Mutations in a minibinder directed at a carboxypeptidase regulatory-like domain-containing protein

The target was a carboxypeptidase regulatory-like domain-containing protein from Natrialbaceae.

Target sequence, possibly a single domain of the protein: MRVERPLVLELSRHEVPVGRPIAVRVRDSGNRPIEGAVIEAGSKRERTDARGRCEITFHSPGFWKLVARKSSTERVSYEPAVSLVRAMPRSSTGRRPRRSGPPRL

Starting binder sequence: SSKKSDYYVSLRKNKDGTYNVYAQDEETDISFYAIAKRDKEKDGFLLTDEDGNEYFFRISDITEIYYKTKNMVIFKAKIEKLQ

A model of the two together, with the target as the first chain:
């Protein structure tokens, strides 16, 4: 018989410039850290340490879905957790160019 | 017939009561920036992108909330492009 336990996936930021890392934490509903959870985001895979933490960095702008999974044991089945982060372009010339006053061009 | 698509959305409140929006179609990855205005009668948001296209979603069209603060929400919603 297995007990089902949800994972809790926490991110330090949900909007972050490309190239800047975010901190990731995985815990259970009792606030205990989950070591060895796998965080998948696109082609990236990271594993949590003994404190339930890892870092992840995105190098392309857009939304990135993060899925945290932990392998089941004979006694515990872990429910995956999902979160979302936006990686922002580093440039101020993104899709919202604005200038005060008339342009010379 | 409705032309709703699933989008990932970052919606950030401005001081003037409008919202800055970045939205990305889940299936196609096509994205846009928009300014949104709250529509209290329909309990939703009217979005106008940089090209003048209009989109609409109701609060009830939000299917998943990933992050919420006082001034910003990141969520998934079914959004209709208005003709």
């Amino acid at each position: 018989m297995r007990v089902e336990r949800p994972l809790v996936l926490e991110l330090s930021r949900h909007e972050v410039p490309v190239g800047r890392p975010i901190a990731v934490r995985v815990r259970d509903s009792g606030n205990r850290p989950i070591e060895g959870a796998v965080i998948e985001a696109g082609s990236k895979r990271e594993r949590t340490d003994a404190r339930g933490r890892c870092e992840i960095t995105f190098h392309s702008p857009g939304f990135w879905k993060l899925v945290a999974r932990k392998s089941s044991t004979e006694r515990v089945s872990y429910e995956p957790a999902v979160s979302l982060v936006r990686a922002m372009p580093r440039s101020s010339t993104g899709r919202r160019p604005r200038r005060s006053g008339p342009p010379r061009l | 017939s409705s032309k709703k698509s699933d989008y990932y959305v970052s919606l950030r409140k401005n001081k003037d009561g409008t919202y800055n929006v970045y939205a990305q179609d889940e299936e196609t990855d096509i994205s846009f920036y928009a300014i949104a205005k709250r529509d209290k009668e329909k309990d939703g948001f009217l979005l106008t992108d940089e090209d003048g296209n209009e989109y609409f979603f109701r609060i009830s069209d939000i299917t998943e909330i990933y992050y919420k603060t006082k001034n910003m929400v990141i969520f998934k919603a079914k959004i209709e492009k208005l003709q």

All structures and binding outcomes described here were computed, not measured.

The first design applied S10V+Y33W to the starting binder, the initial template. Binder S10, on strand 1, hydrogen-bonded to target E15 and lay against target F63; binder Y33, on strand 3, hydrogen-bonded to target R86 and rested on target R95. Once these mutations were made, the binder was predicted to grip the target far more loosely than the template did. No reliable bound arrangement emerged. Each mutation removed a hydroxyl group, so either could have cost a useful hydrogen bond.

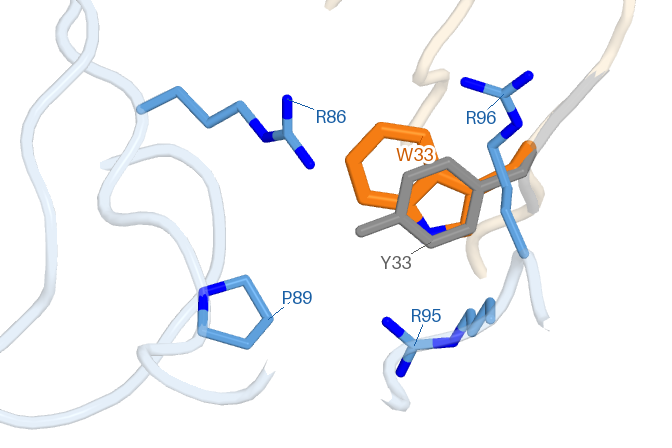
Y33W laid onto the template's pose near target R86, P89, R95 and R96, with the old side chain gray, the new one orange and target residues blue. The close-ups each come from a single predicted structure, whose polar contacts are dashed; the text counts only contacts that most of the models share.

In Y8I+S31T, the binder gave up Y8, which lay on strand 1 against target F63, K65 and L84 and hydrogen-bonded to K65, and S31, a strand 3 residue without a lasting target contact. For this variant, predicted binding deteriorated sharply. Its contacts could not be established, but a short, branched isoleucine probably could not cover the surface spanned by the tyrosine ring. An effect of S31T could not be excluded.

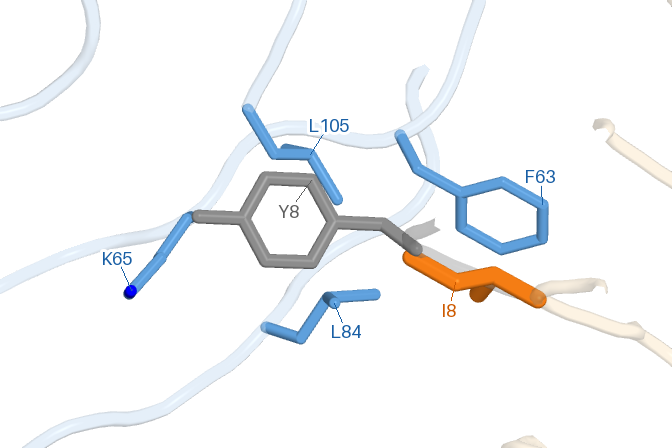
Y8I beside target F63, K65, L84 and L105.

Q24F+E50F replaced binder Q24, which reached from strand 2 to touch target F63 and hydrogen-bond to its backbone, and binder E50, a loop residue that grazed target R96 and P97. Computed binding after these mutations was much weaker, and the binder could not be placed with confidence. Phenylalanine cannot reproduce the hydrogen bond of a glutamine amide, which was one plausible cause.

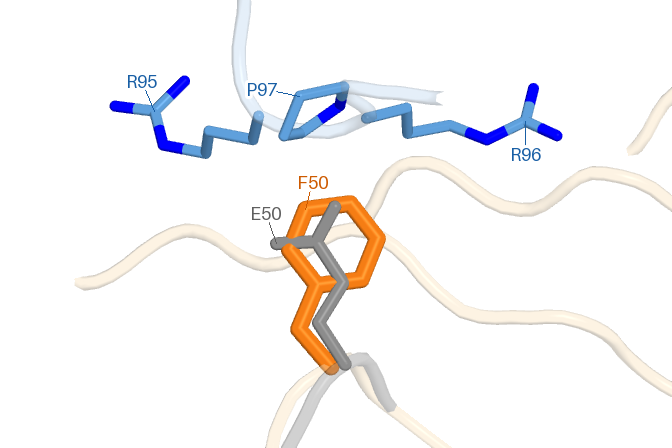
E50F laid onto the template's pose near target R95, R96 and P97.

Q24Y+E64Y changed the same glutamine together with binder E64, on strand 6, which only brushed target V82. This form of the binder was predicted to grip the target far less tightly. Its position was uncertain. Tyrosine can form hydrogen bonds, but a hydroxyl at the end of a rigid ring may have been poorly placed to reach the target backbone; the share of E64Y was unknown.

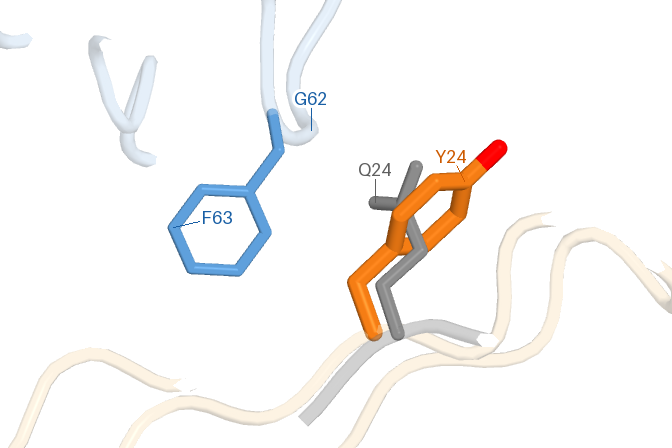
Q24Y beside target G62 and F63.

Y8V+Y67Q removed the binder ring that met target F63, K65 and L84, along with the strand 6 ring that leaned on target H14. The variant's predicted affinity sank far below the template's, with no dependable model of the complex. Neither valine nor glutamine offers a broad aromatic face, so packing may have suffered at either site.

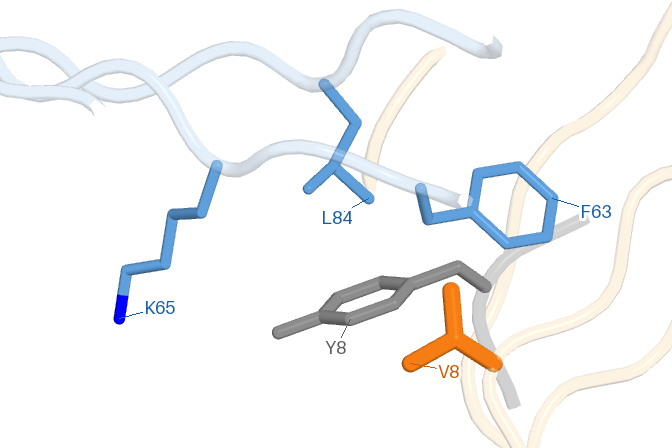
Y8V beside target F63, K65 and L84.

Y8H altered only the binder tyrosine facing target F63, K65 and L84. Computational scoring against the target placed it below the template. The binding geometry was unresolved, but this mutation isolated the importance of position 8. Histidine is aromatic yet smaller and more polar than tyrosine, and its result, together with those for isoleucine and valine, suggested that this largely nonpolar patch needed a large ring.

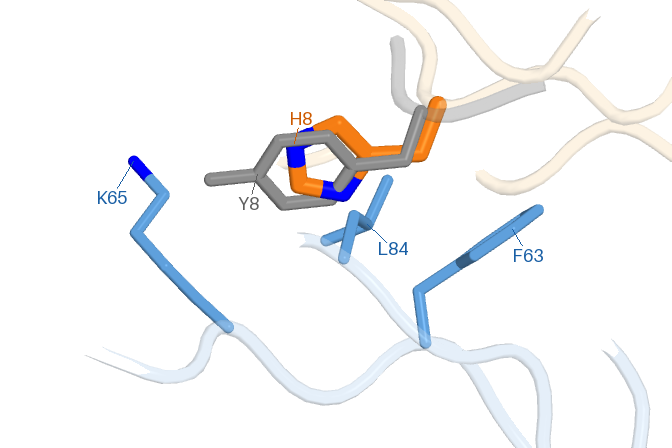
Y8H beside target F63, K65 and L84.

Y22W, also made in the starting binder, enlarged a strand 2 residue that rested against target F63 and R86. With this mutation, the binder was expected to grip the target more tightly than the template did, and it became the new template. W22 kept the same partners, and its wider indole probably offered more surface to the phenyl ring and the arginine side chain. The binder shifted, losing the hydrogen bonds from its Y8 to target K65 and from its Y33 to target R86, so these appeared dispensable in the new arrangement.

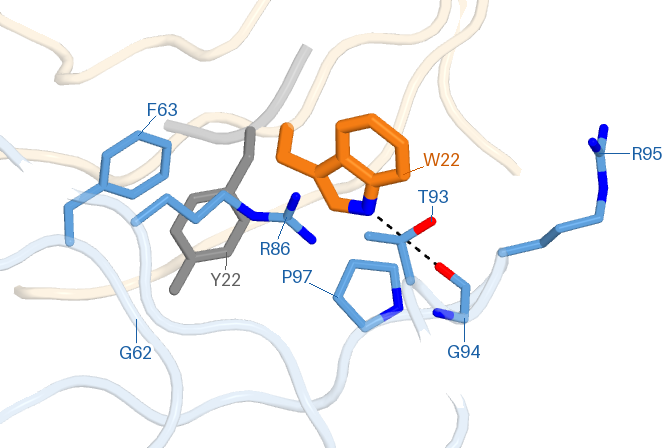
Y22W among target G62, F63, R86, T93, G94, R95 and P97.

V9L+N20D involved binder V9, on strand 1 and in marginal contact with target F63, and binder N20, on strand 2 and without a consistent target partner. For this variant, predicted binding persisted essentially unchanged, and the template was retained. L9 still only grazed F63, while D20 formed a salt bridge with target R95 and binder Y33 gained contact with target R96. The cost of stripping water from the charged groups may have offset the new ion pair, or the mutations may have had opposing effects.

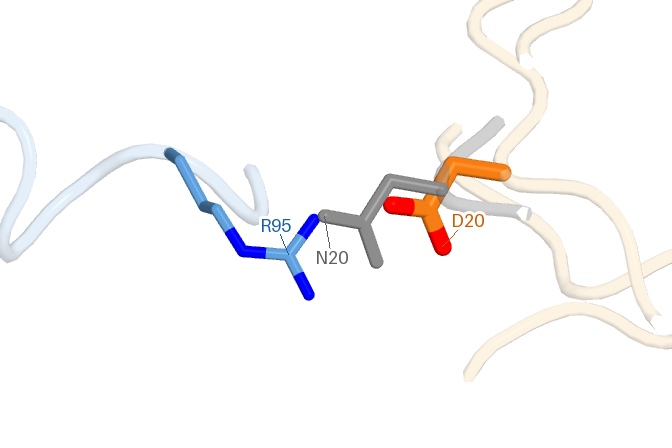
N20D beside target R95.

Y66F+M72H changed binder Y66, which lay on strand 6 against target S83 and L84, and binder M72, which met target E15 from strand 7. Modelled binding after these mutations was much weaker. No trustworthy complex was obtained, so contacts could not explain the decline or assign it to either mutation.

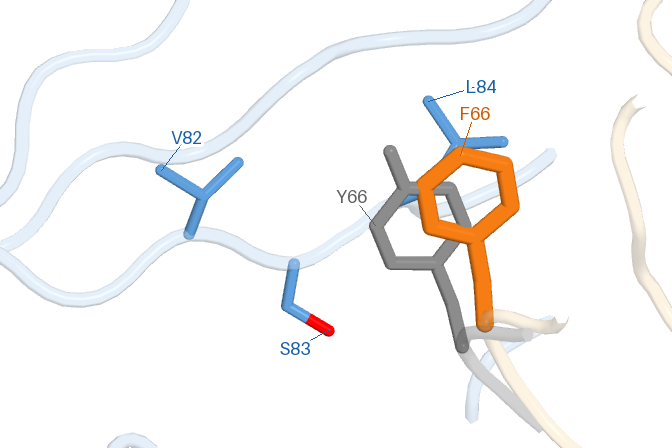
Y66F beside target V82, S83 and L84.

T48I+E54R altered binder residues on strands 4 and 5, neither in sustained contact with the target. In the prediction, this form gripped the target far less tightly and had no well-defined placement. The interface offered no explanation, although an indirect effect on the binder's sheet or charge was possible.

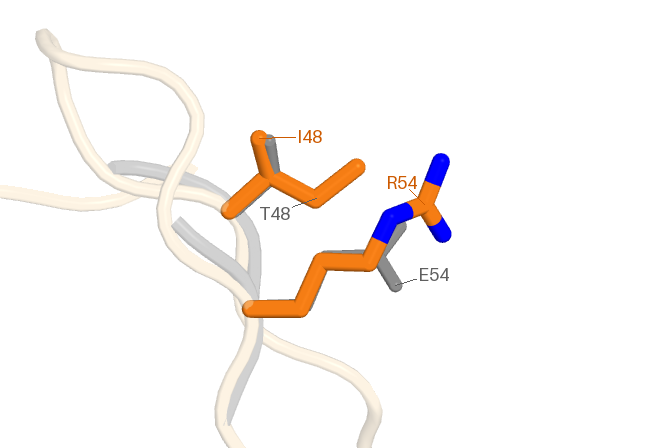
T48I+E54R laid onto the template's pose, with no target residue near enough to draw.

Y66F+I74M removed the hydroxyl from the binder ring facing target S83 and L84, and replaced binder I74, a strand 7 residue touching target H14 and L84. The variant's predicted affinity rose above the template's, and both mutations were carried forward with W22. The binder shifted, F66 added target V82 to its partners, and M74 reached target H14, F63, L84, V85 and R86. Flexible, unbranched methionine probably followed this surface better than isoleucine. Neither mutation was isolated, however, and the earlier result with Y66F+M72H showed that Y66F did not guarantee a gain.

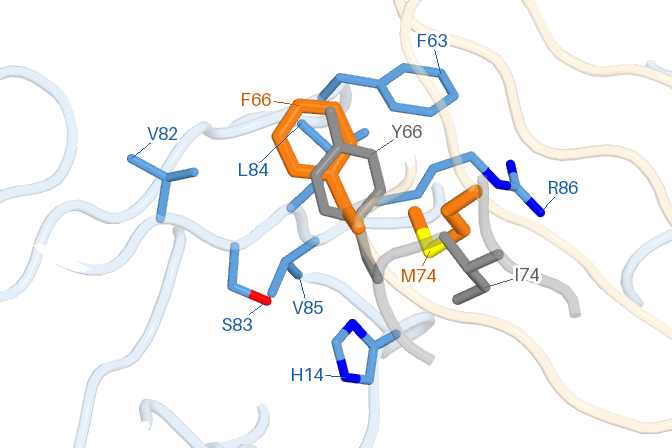
Y66F+I74M among target H14, F63, V82, S83, L84, V85 and R86.

E50P+F66L replaced the binder's loop glutamate, now skimming target R99, and the ring that covered target V82, S83 and L84. Computational scoring placed this design far below the template, without a credible bound structure. Leucine is hydrophobic but lacks the flat face shared by phenylalanine and tyrosine, which may have mattered here. Proline could also have strained the loop.

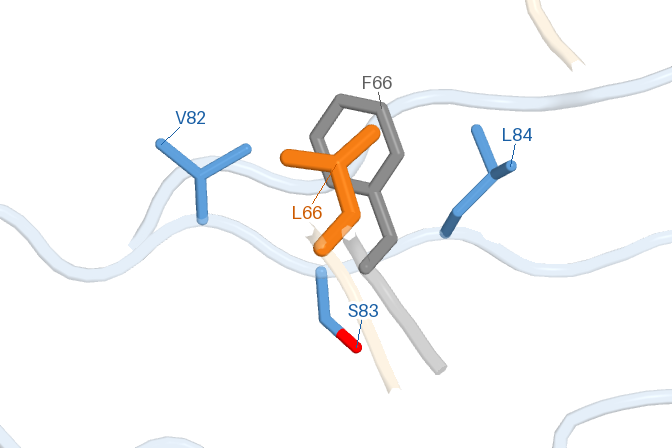
F66L beside target V82, S83 and L84.

V9L alone lengthened the binder's strand 1 residue at the fringe of target F63. Once it was made, the binder was predicted to hold the target far more loosely than the template did. L9 made the same glancing contact, which left the loss unexplained. Valine generally suits a strand better and may have supported the fold, but any such penalty depended on context, since V9L+N20D had been neutral in the previous template.

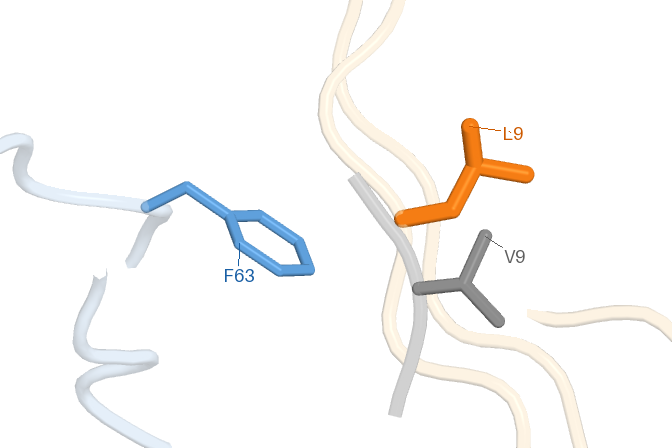
V9L beside target F63.

Y67R put a long, positively charged side chain in place of the binder ring resting on target H14. For this variant, computed binding deteriorated greatly, and its contacts were indeterminate. Both arginine and the earlier glutamine removed aromatic packing against the histidine, and this single mutation gave the clearer evidence that the tyrosine mattered.

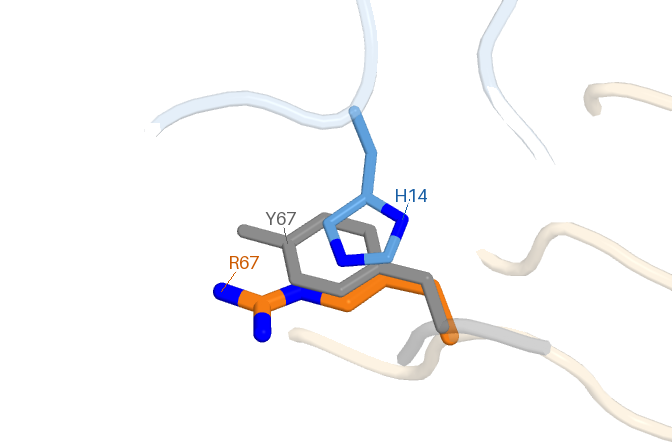
Y67R beside target H14.

A23S+S31Y changed binder A23, which brushed target F63 from strand 2, and binder S31, which had no regular target partner. Predicted binding after these mutations was about the same, and neither was kept. The binder shifted, S23 remained marginal, and Y31 lay against target G62, F63 and R86 and hydrogen-bonded to R86. The added contacts brought no net benefit, perhaps because the shift or the polar serine carried a compensating cost.

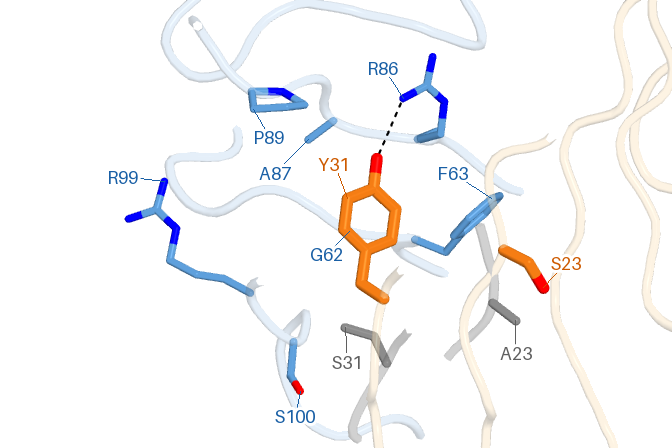
A23S+S31Y among target G62, F63, R86, A87, P89, R99 and S100.

R12Y+Q24V replaced binder R12, the strand 1 salt-bridge partner of target E15, and binder Q24, which hydrogen-bonded to the backbone of target F63. This form was predicted to grip the target much less tightly. It adopted a different orientation, with Y12 touching target E10 and hydrogen-bonding to the backbone of target L11, and V24 just reaching target S12. The original polar pairings had probably helped to hold the binder in register.

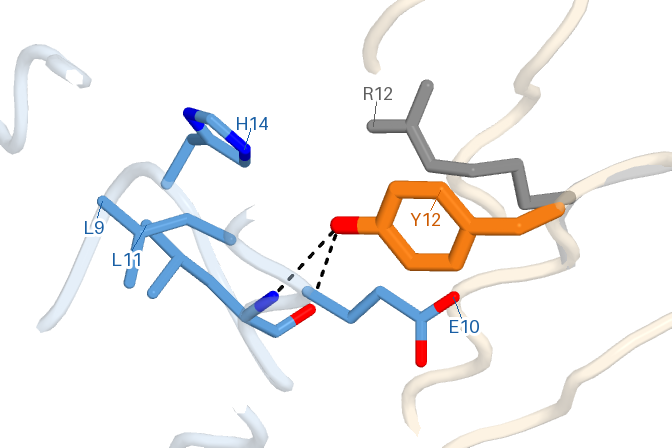
R12Y near target L9, E10, L11 and H14, with the old binder laid onto the new pose.

N20D+M72H changed binder N20, still without a persistent target contact, and binder M72, which lay against target E15. The variant's predicted affinity rose above the template's, and both mutations were adopted. In a shifted complex, H72 remained against E15, while D20 had no stable target partner, lacking its earlier salt bridge. Polar histidine may have suited the glutamate better than methionine, but only in a suitable setting, because Y66F+M72H had fared badly without D20 and M74. The contacts did not settle which mutation produced the gain.

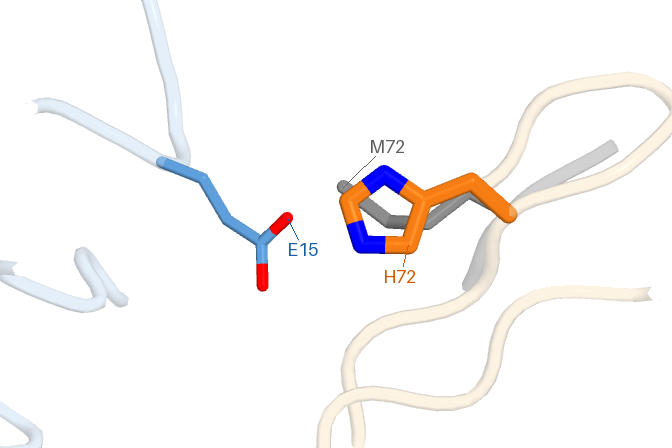
M72H beside target E15.

The best design overall was therefore N20D+Y22W+Y66F+M72H+I74M. Its interface was modelled with confidence, and its predicted binding was far better than that of the starting binder.

Final binder sequence: SSKKSDYYVSLRKNKDGTYDVWAQDEETDISFYAIAKRDKEKDGFLLTDEDGNEYFFRISDITEIFYKTKNHVMFKAKIEKLQ

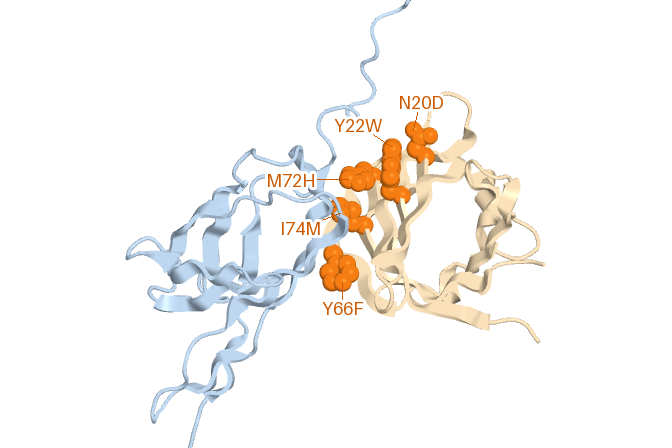
The whole final complex, with the target pale blue, the binder pale orange and side chains that differ from the start as orange spheres.

The predictions favored a binder that covered target F63, the target strand from V82 to R86, and target H14 with large aromatic or flexible nonpolar side chains. In the binder, this meant tyrosine at position 8 against F63 and L84, tryptophan at 22 against F63 and R86, and tyrosine at 67 against H14, each supported by a single mutation. Phenylalanine at 66 and methionine at 74 were favored as a pair. Polar binder residues completed the site: S10 and R12 bonded to target E15, Q24 bonded to the backbone of target F63, and H72, favored together with D20 in the later template, lay against target E15.

The predictions disfavored designs with smaller side chains at binder position 8, nonaromatic ones at 66 or 67, or replacements for S10, R12 or Q24, although much of that evidence came from paired mutations. They also counselled against treating peripheral positions as free to change, given V9L and T48I+E54R. Additional contacts alone did not ensure stronger predicted binding, and the value of a mutation appeared to depend on the others that accompanied it.